Student: The target is the bacterial divalent-cation tolerance protein CutA: MTGQENKLLLIYTTLESVEDAKSVGRALVESKLAACVNILPAMTAIYEWQGELQEAGEVVMLIKTRKGCLDEALARAKEMHPYDTPALLVIEPSEVDRDFAAWIVEQTSAP

The starting antibody Fv, numbered sequentially along each chain, is: VH: EVQLVESGGGLVQPGGSLRLSCATSGYFDSIFSVHWVRQAPGKGLEWVASIKVTRGRTNYNQRFKGRFTISLDKSKRTAYLQMNSLRAEDTAVYYCASRTAGDGEYWGQGTLVTVSS VL: DIQMTQSPSSLSASVGDRVTITCRASQSLGGYLSYLLHWYQQKPGKAPKVLISYLSRLQSGVPSRFSGSGSGTDFTLTISSLQPEDFATYYCQHYQSSSSTFGQGTKVEIK

Tutor: Every structure and binding effect here comes from computer prediction, not measurement.

Student: Do heavy-chain T54K and light-chain Q96E give better affinity than the starting design?

Tutor: No, predicted affinity is about equal. Heavy-chain Thr54 rests on target Pro82. Lysine keeps that contact and forms a salt bridge to target Asp20, but heavy-chain Arg55 loses its own, so the gain may be only a swap. Light-chain Glu96 just grazes target Lys78.

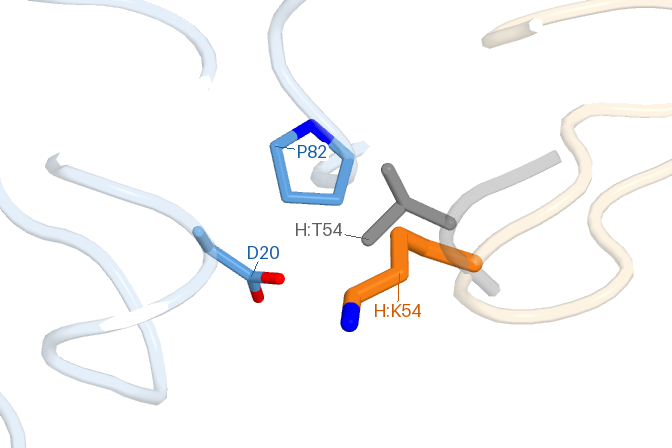
Heavy-chain T54K beside Asp20 and Pro82, with the old side chain gray, the new one orange and target residues blue. Each close-up shows one of several predicted models, with close polar atoms joined by dashes; the text counts only contacts that most of the models share.

Student: Do heavy-chain K52Y with light-chain G31M and Y32R improve binding?

Tutor: No, predicted binding is far worse, with no reliable placement. Heavy-chain Lys52 had hydrogen-bonded to the backbone of target Glu79 and His81, while light-chain Tyr32 lay across target Asp71, Leu74, Ala75 and Lys78. Either loss could matter, as could added bulk at light-chain 31.

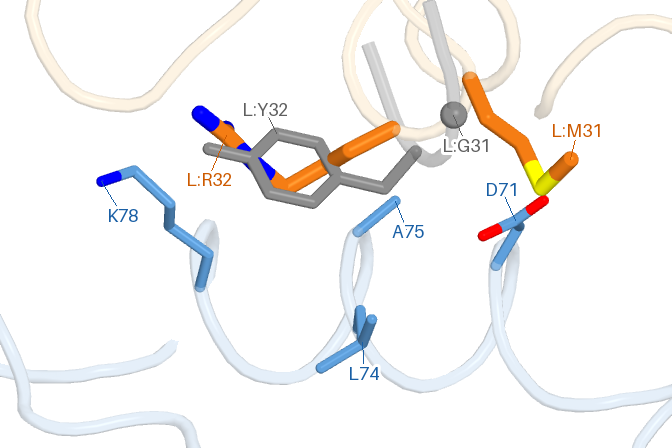
Light-chain Y32R and G31M, overlaid on the earlier pose, near target Asp71, Leu74, Ala75 and Lys78.

Student: Would a mutant with heavy-chain F32M and R55Y plus light-chain Y32E be preferred?

Tutor: No, the starting design is predicted to bind far better, and the mutant finds no convincing pose. It gives up heavy-chain Phe32, which sat against target Glu79 and Met80, and heavy-chain Arg55, which paired with target Glu16 and Asp20. It also puts an acid near target Asp71.

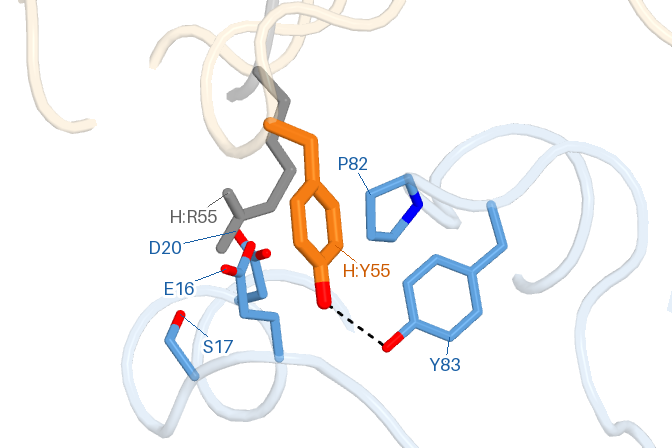
Heavy-chain R55Y near target Glu16, Asp20, Pro82 and Tyr83.

Student: What would you expect from heavy-chain D103Y with light-chain Y32V and L36V?

Tutor: Expect weaker binding. Heavy-chain 103 trades its salt bridge with target Arg76 for packing on target Ser31 and a hydrogen bond to Glu72. Light-chain Val36 still meets target Ala75, but Val32 is apparently too short to cover the helix as tyrosine did.

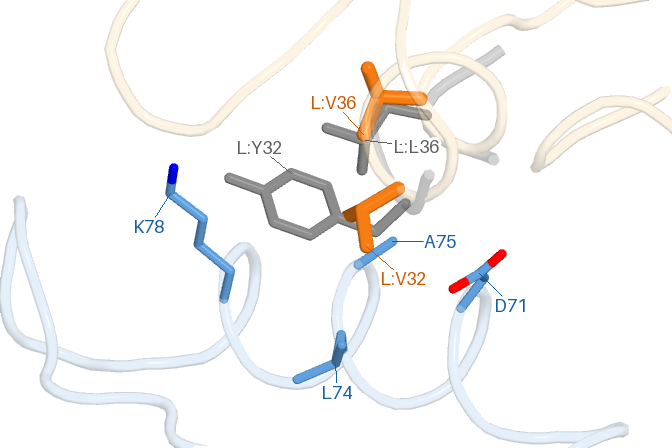
Light-chain Y32V and L36V beside target Asp71, Leu74, Ala75 and Lys78.

Student: If we introduce heavy-chain R57Q with light-chain Y32Q and L36T, should the binder improve?

Tutor: No, expect no meaningful change. Heavy-chain Gln57 holds target Asp84 by a hydrogen bond instead of a salt bridge. Light-chain Gln32 still covers target Leu74 and Ala75, though Thr36 hardly reaches Ala75. These polar replacements seem tolerable together.

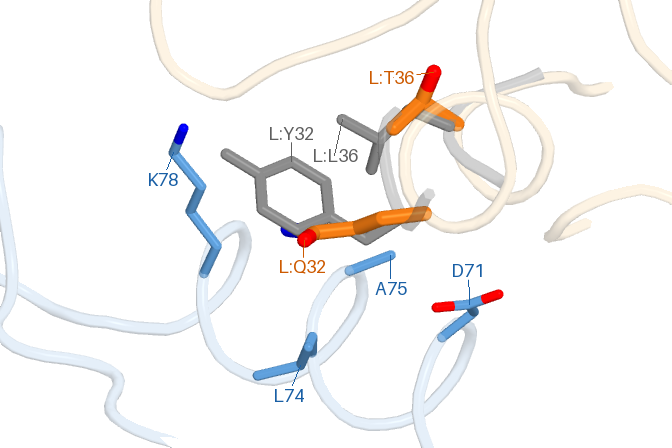
Light-chain Y32Q and L36T near target Leu74 and Ala75.

Student: Do heavy-chain K52E and R57H with light-chain Y32M raise affinity?

Tutor: No, predicted affinity is far poorer, and the pose is undetermined. Glutamate at heavy-chain 52 cannot donate lysine's hydrogen bonds to the target backbone and may be repelled by target Glu79. That is a plausible cause, but the contacts with target Asp84 and Leu74 are at stake too.

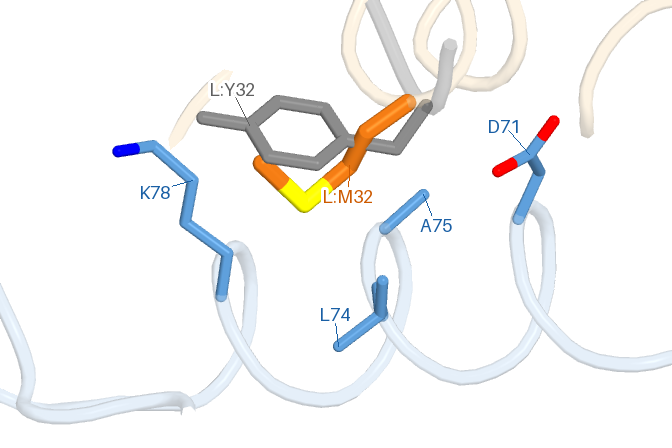
Light-chain Y32M near target Asp71, Leu74, Ala75 and Lys78.

Student: Do heavy-chain F32Y with light-chain L36D and R57I make it bind better?

Tutor: No, it is predicted to bind far worse, without a trustworthy pose. Light-chain 57 can no longer form its salt bridge to target Glu72, an acid replaces the leucine against target Ala75, and heavy-chain 32 brings a hydroxyl toward target Glu79 and Met80. Their effects cannot be separated.

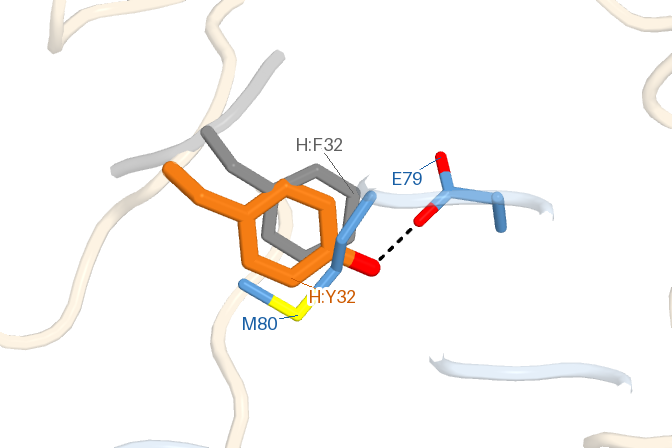
Heavy-chain F32Y beside target Glu79 and Met80.

Student: Would heavy-chain D103M with light-chain Y35H be preferred?

Tutor: No, neither this mutant nor the starting design is predicted to bind better. Light-chain His35 lies against target Asp71 and Glu72 as tyrosine did. Heavy-chain Met103 loses the salt bridge to target Arg76 but packs against it and Ser31, so that charge pair looks replaceable.

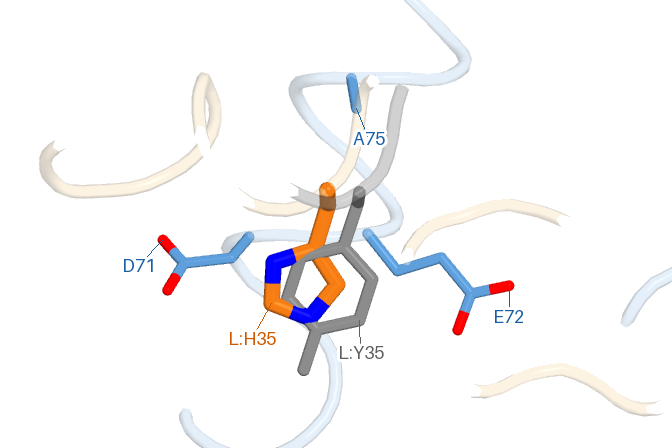
Light-chain Y35H near target Asp71, Glu72 and Ala75.

Student: What would you expect from heavy-chain R55L with light-chain G31A and Y54E?

Tutor: Weaker binding, likely. Heavy-chain Leu55 contacts target Pro82 and Tyr83 but cannot pair with Glu16 or Asp20. Light-chain Glu54 gains a salt bridge to target Arg76, yet loses tyrosine's hydrogen bond to Glu79 and sits near the like-charged Glu72. Light-chain 31 still only brushes target Asp71.

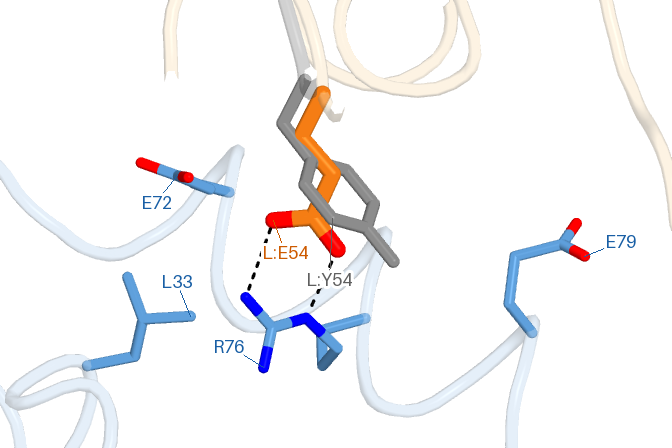
Light-chain Y54E among target Leu33, Glu72, Arg76 and Glu79.

Student: Should heavy-chain F32L with light-chain Y32V improve the binder?

Tutor: No, expect a decline. Heavy-chain Leu32 keeps target Met80 but loses Glu79, and light-chain Val32 no longer reaches target Lys78. Both swap a broad ring for a smaller side chain, which probably covers the helix less well.

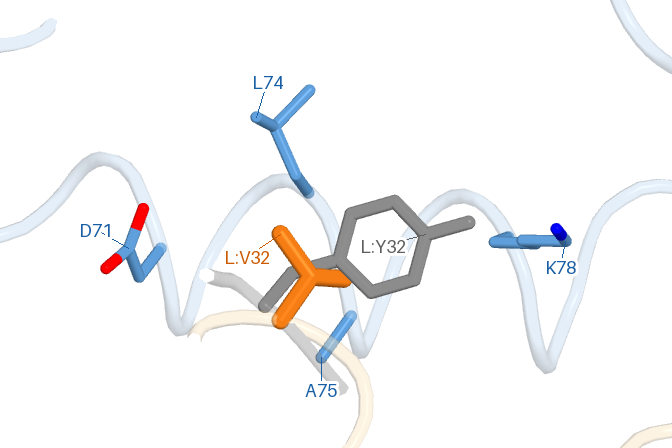
Light-chain Y32V beside target Asp71, Leu74, Ala75 and Lys78.

Student: Do heavy-chain R99L with light-chain G31A and Y95S give better affinity?

Tutor: No, predicted affinity is far poorer, and no dependable pose emerges. Both light-chain positions had only marginal contacts, whereas heavy-chain Arg99 formed a salt bridge with target Glu79. Leaving that acid without its partner is my main suspect.

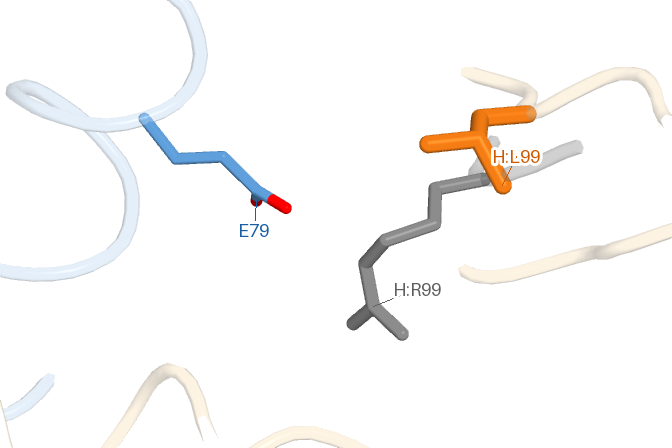
Heavy-chain R99L near target Glu79.

Student: Do light-chain Q96E and S98G help binding?

Tutor: No, predicted binding stays about the same. Neither position had a lasting target contact, and now light-chain Glu96 pairs with target Lys78. An exposed salt bridge may barely repay the cost of displacing water.

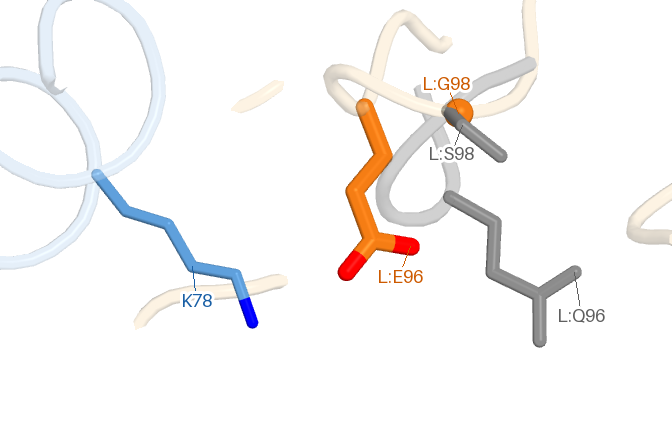
Light-chain Q96E and S98G near target Lys78.

Student: Would heavy-chain A101V with light-chain G31Q and Y95F be preferred over the starting design?

Tutor: No, the prediction favors neither. Heavy-chain Val101 settles on target Ala27, which alanine only skimmed. Light-chain Gln31 and Phe95 remain at the fringes of target Asp71 and Glu79, so the extra packing seems too modest to matter.

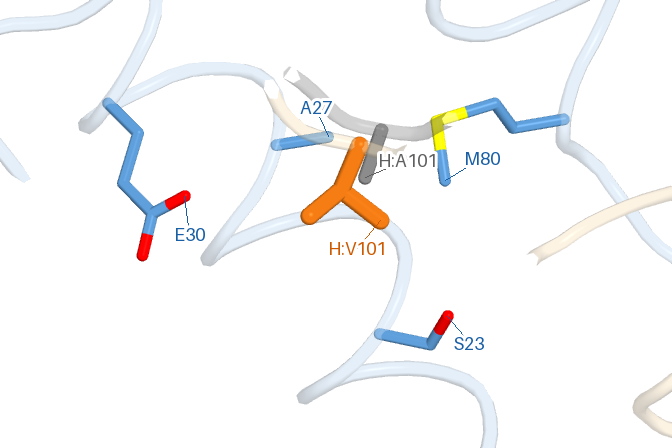
Heavy-chain A101V near target Ser23, Ala27, Glu30 and Met80.

Student: What would you expect from heavy-chain D29E and S33M with light-chain Y95S?

Tutor: Expect stronger binding, making this the best design so far, with all three mutations carried forward. Their contacts don't explain it: heavy-chain Glu29 has no stable target contact, and heavy-chain Met33 and light-chain Ser95 only graze target Glu79. Light-chain Arg57 gains packing on target Glu72 and a hydrogen bond to Ser31's backbone, so the effect may be indirect.

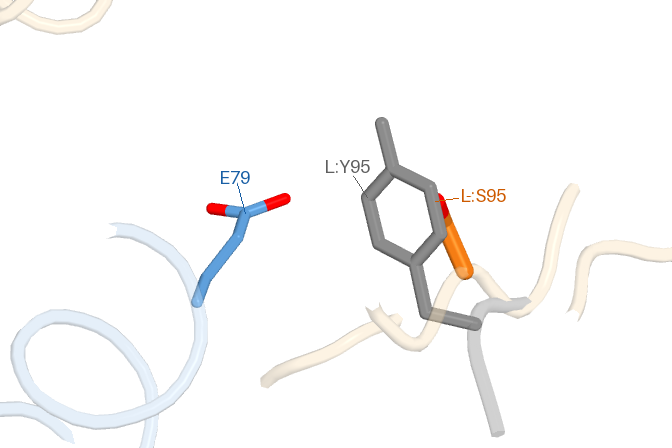
Light-chain Y95S near target Glu79.

Student: If we add heavy-chain F32G and T100V, should that design improve?

Tutor: No, expect a large decline. Glycine removes the ring that covered target Glu79 and Met80, and may also loosen the loop. Heavy-chain 100 has no steady target contact either way, so losing heavy-chain Phe32 is the likelier cause.

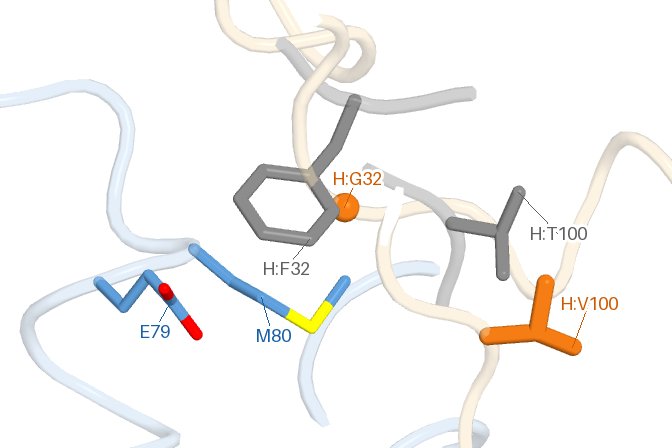
Heavy-chain F32G and T100V, with target Glu79 and Met80.

Student: Do heavy-chain R57G and light-chain Y32R give better affinity than the best design so far?

Tutor: No, predicted affinity is about equal. Heavy-chain Gly57 lets go of target Pro82 and Asp84. Light-chain Arg32 loses target Ala75 and Lys78 but forms a salt bridge with Asp71, which may compensate. So Y32R need not have caused the earlier large drop.

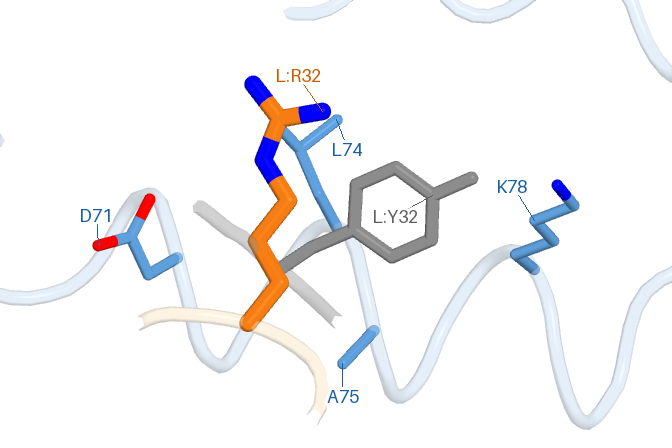
Light-chain Y32R beside target Asp71, Leu74, Ala75 and Lys78.

Student: Do light-chain G31K, L36G and S95I make it bind better?

Tutor: No, predicted binding is worse. Light-chain Lys31 now leans on target Asp71, without a salt bridge, and Ile95 remains peripheral. Light-chain Gly36 abandons target Ala75, and that lost packing may outweigh the gain.

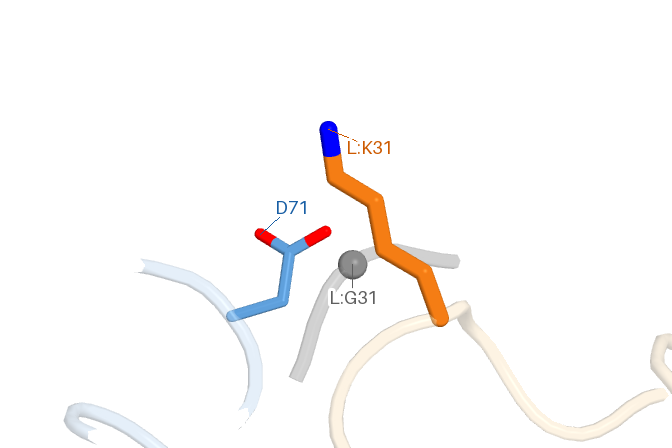
Light-chain G31K beside target Asp71.

Student: Would heavy-chain T54K with light-chain L36Y be preferred over the best design so far?

Tutor: Yes, it is predicted to bind better, and both mutations are kept. Light-chain Tyr36 still packs against target Ala75 and adds a hydrogen bond to its backbone. Heavy-chain Lys54 again takes over the salt bridge to target Asp20 from heavy-chain Arg55. Since T54K brought no gain alongside light-chain Q96E, the tyrosine may matter more, though neither appears alone.

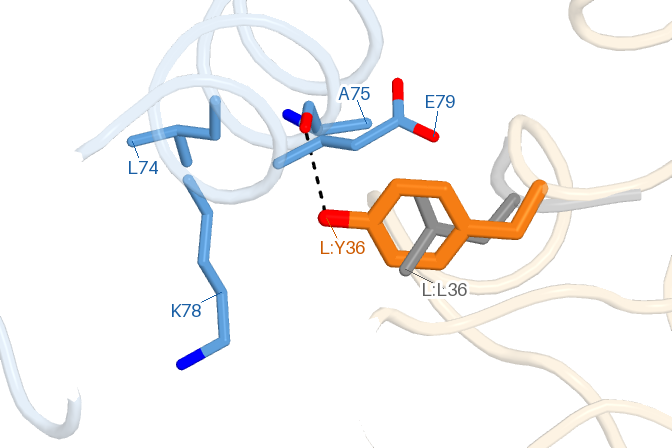
Light-chain L36Y near target Leu74, Ala75, Lys78 and Glu79.

Student: Which design is best overall?

Tutor: That last mutant, with heavy-chain D29E, S33M and T54K and light-chain L36Y and Y95S. It is predicted to bind far better than the start, with moderate confidence in the interface. Its sequence is: VH: EVQLVESGGGLVQPGGSLRLSCATSGYFESIFMVHWVRQAPGKGLEWVASIKVKRGRTNYNQRFKGRFTISLDKSKRTAYLQMNSLRAEDTAVYYCASRTAGDGEYWGQGTLVTVSS VL: DIQMTQSPSSLSASVGDRVTITCRASQSLGGYLSYYLHWYQQKPGKAPKVLISYLSRLQSGVPSRFSGSGSGTDFTLTISSLQPEDFATYYCQHSQSSSSTFGQGTKVEIK

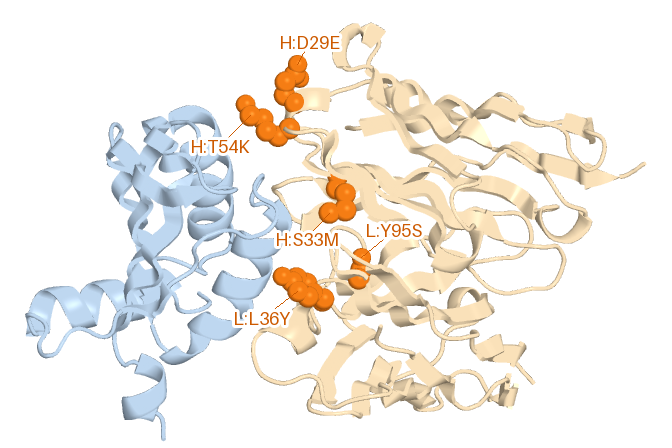
The final complex, with the target pale blue, the binder pale orange and the mutated side chains as orange spheres.

Student: What does this target want from a binder?

Tutor: The predictions favor aromatic cover over the target helix from Asp71 to Met80, with positive charges facing the acids. Heavy-chain Phe32 covers target Glu79 and Met80, heavy-chain Arg99 pairs with Glu79, and heavy-chain Lys52 bonds to the nearby backbone. Every mutant replacing one of these fares worse, though always with other mutations present.

Tyrosines at light-chain 32, 36 and 54 supply packing and hydrogen bonds along that helix. Heavy-chain Lys54 and Arg55 meet target Asp20 and Glu16, and light-chain Arg57 meets target Glu72. Heavy-chain 57 and 103 and light-chain 35 look more forgiving, and light-chain 32 can also take glutamine or arginine.

The predictions argue against shrinking heavy-chain Phe32, against valine at light-chain 32 or glycine at light-chain 36, and against acids at heavy-chain 52 or light-chain 32, 36 and 54. They give little reward for an extra salt bridge at the rim.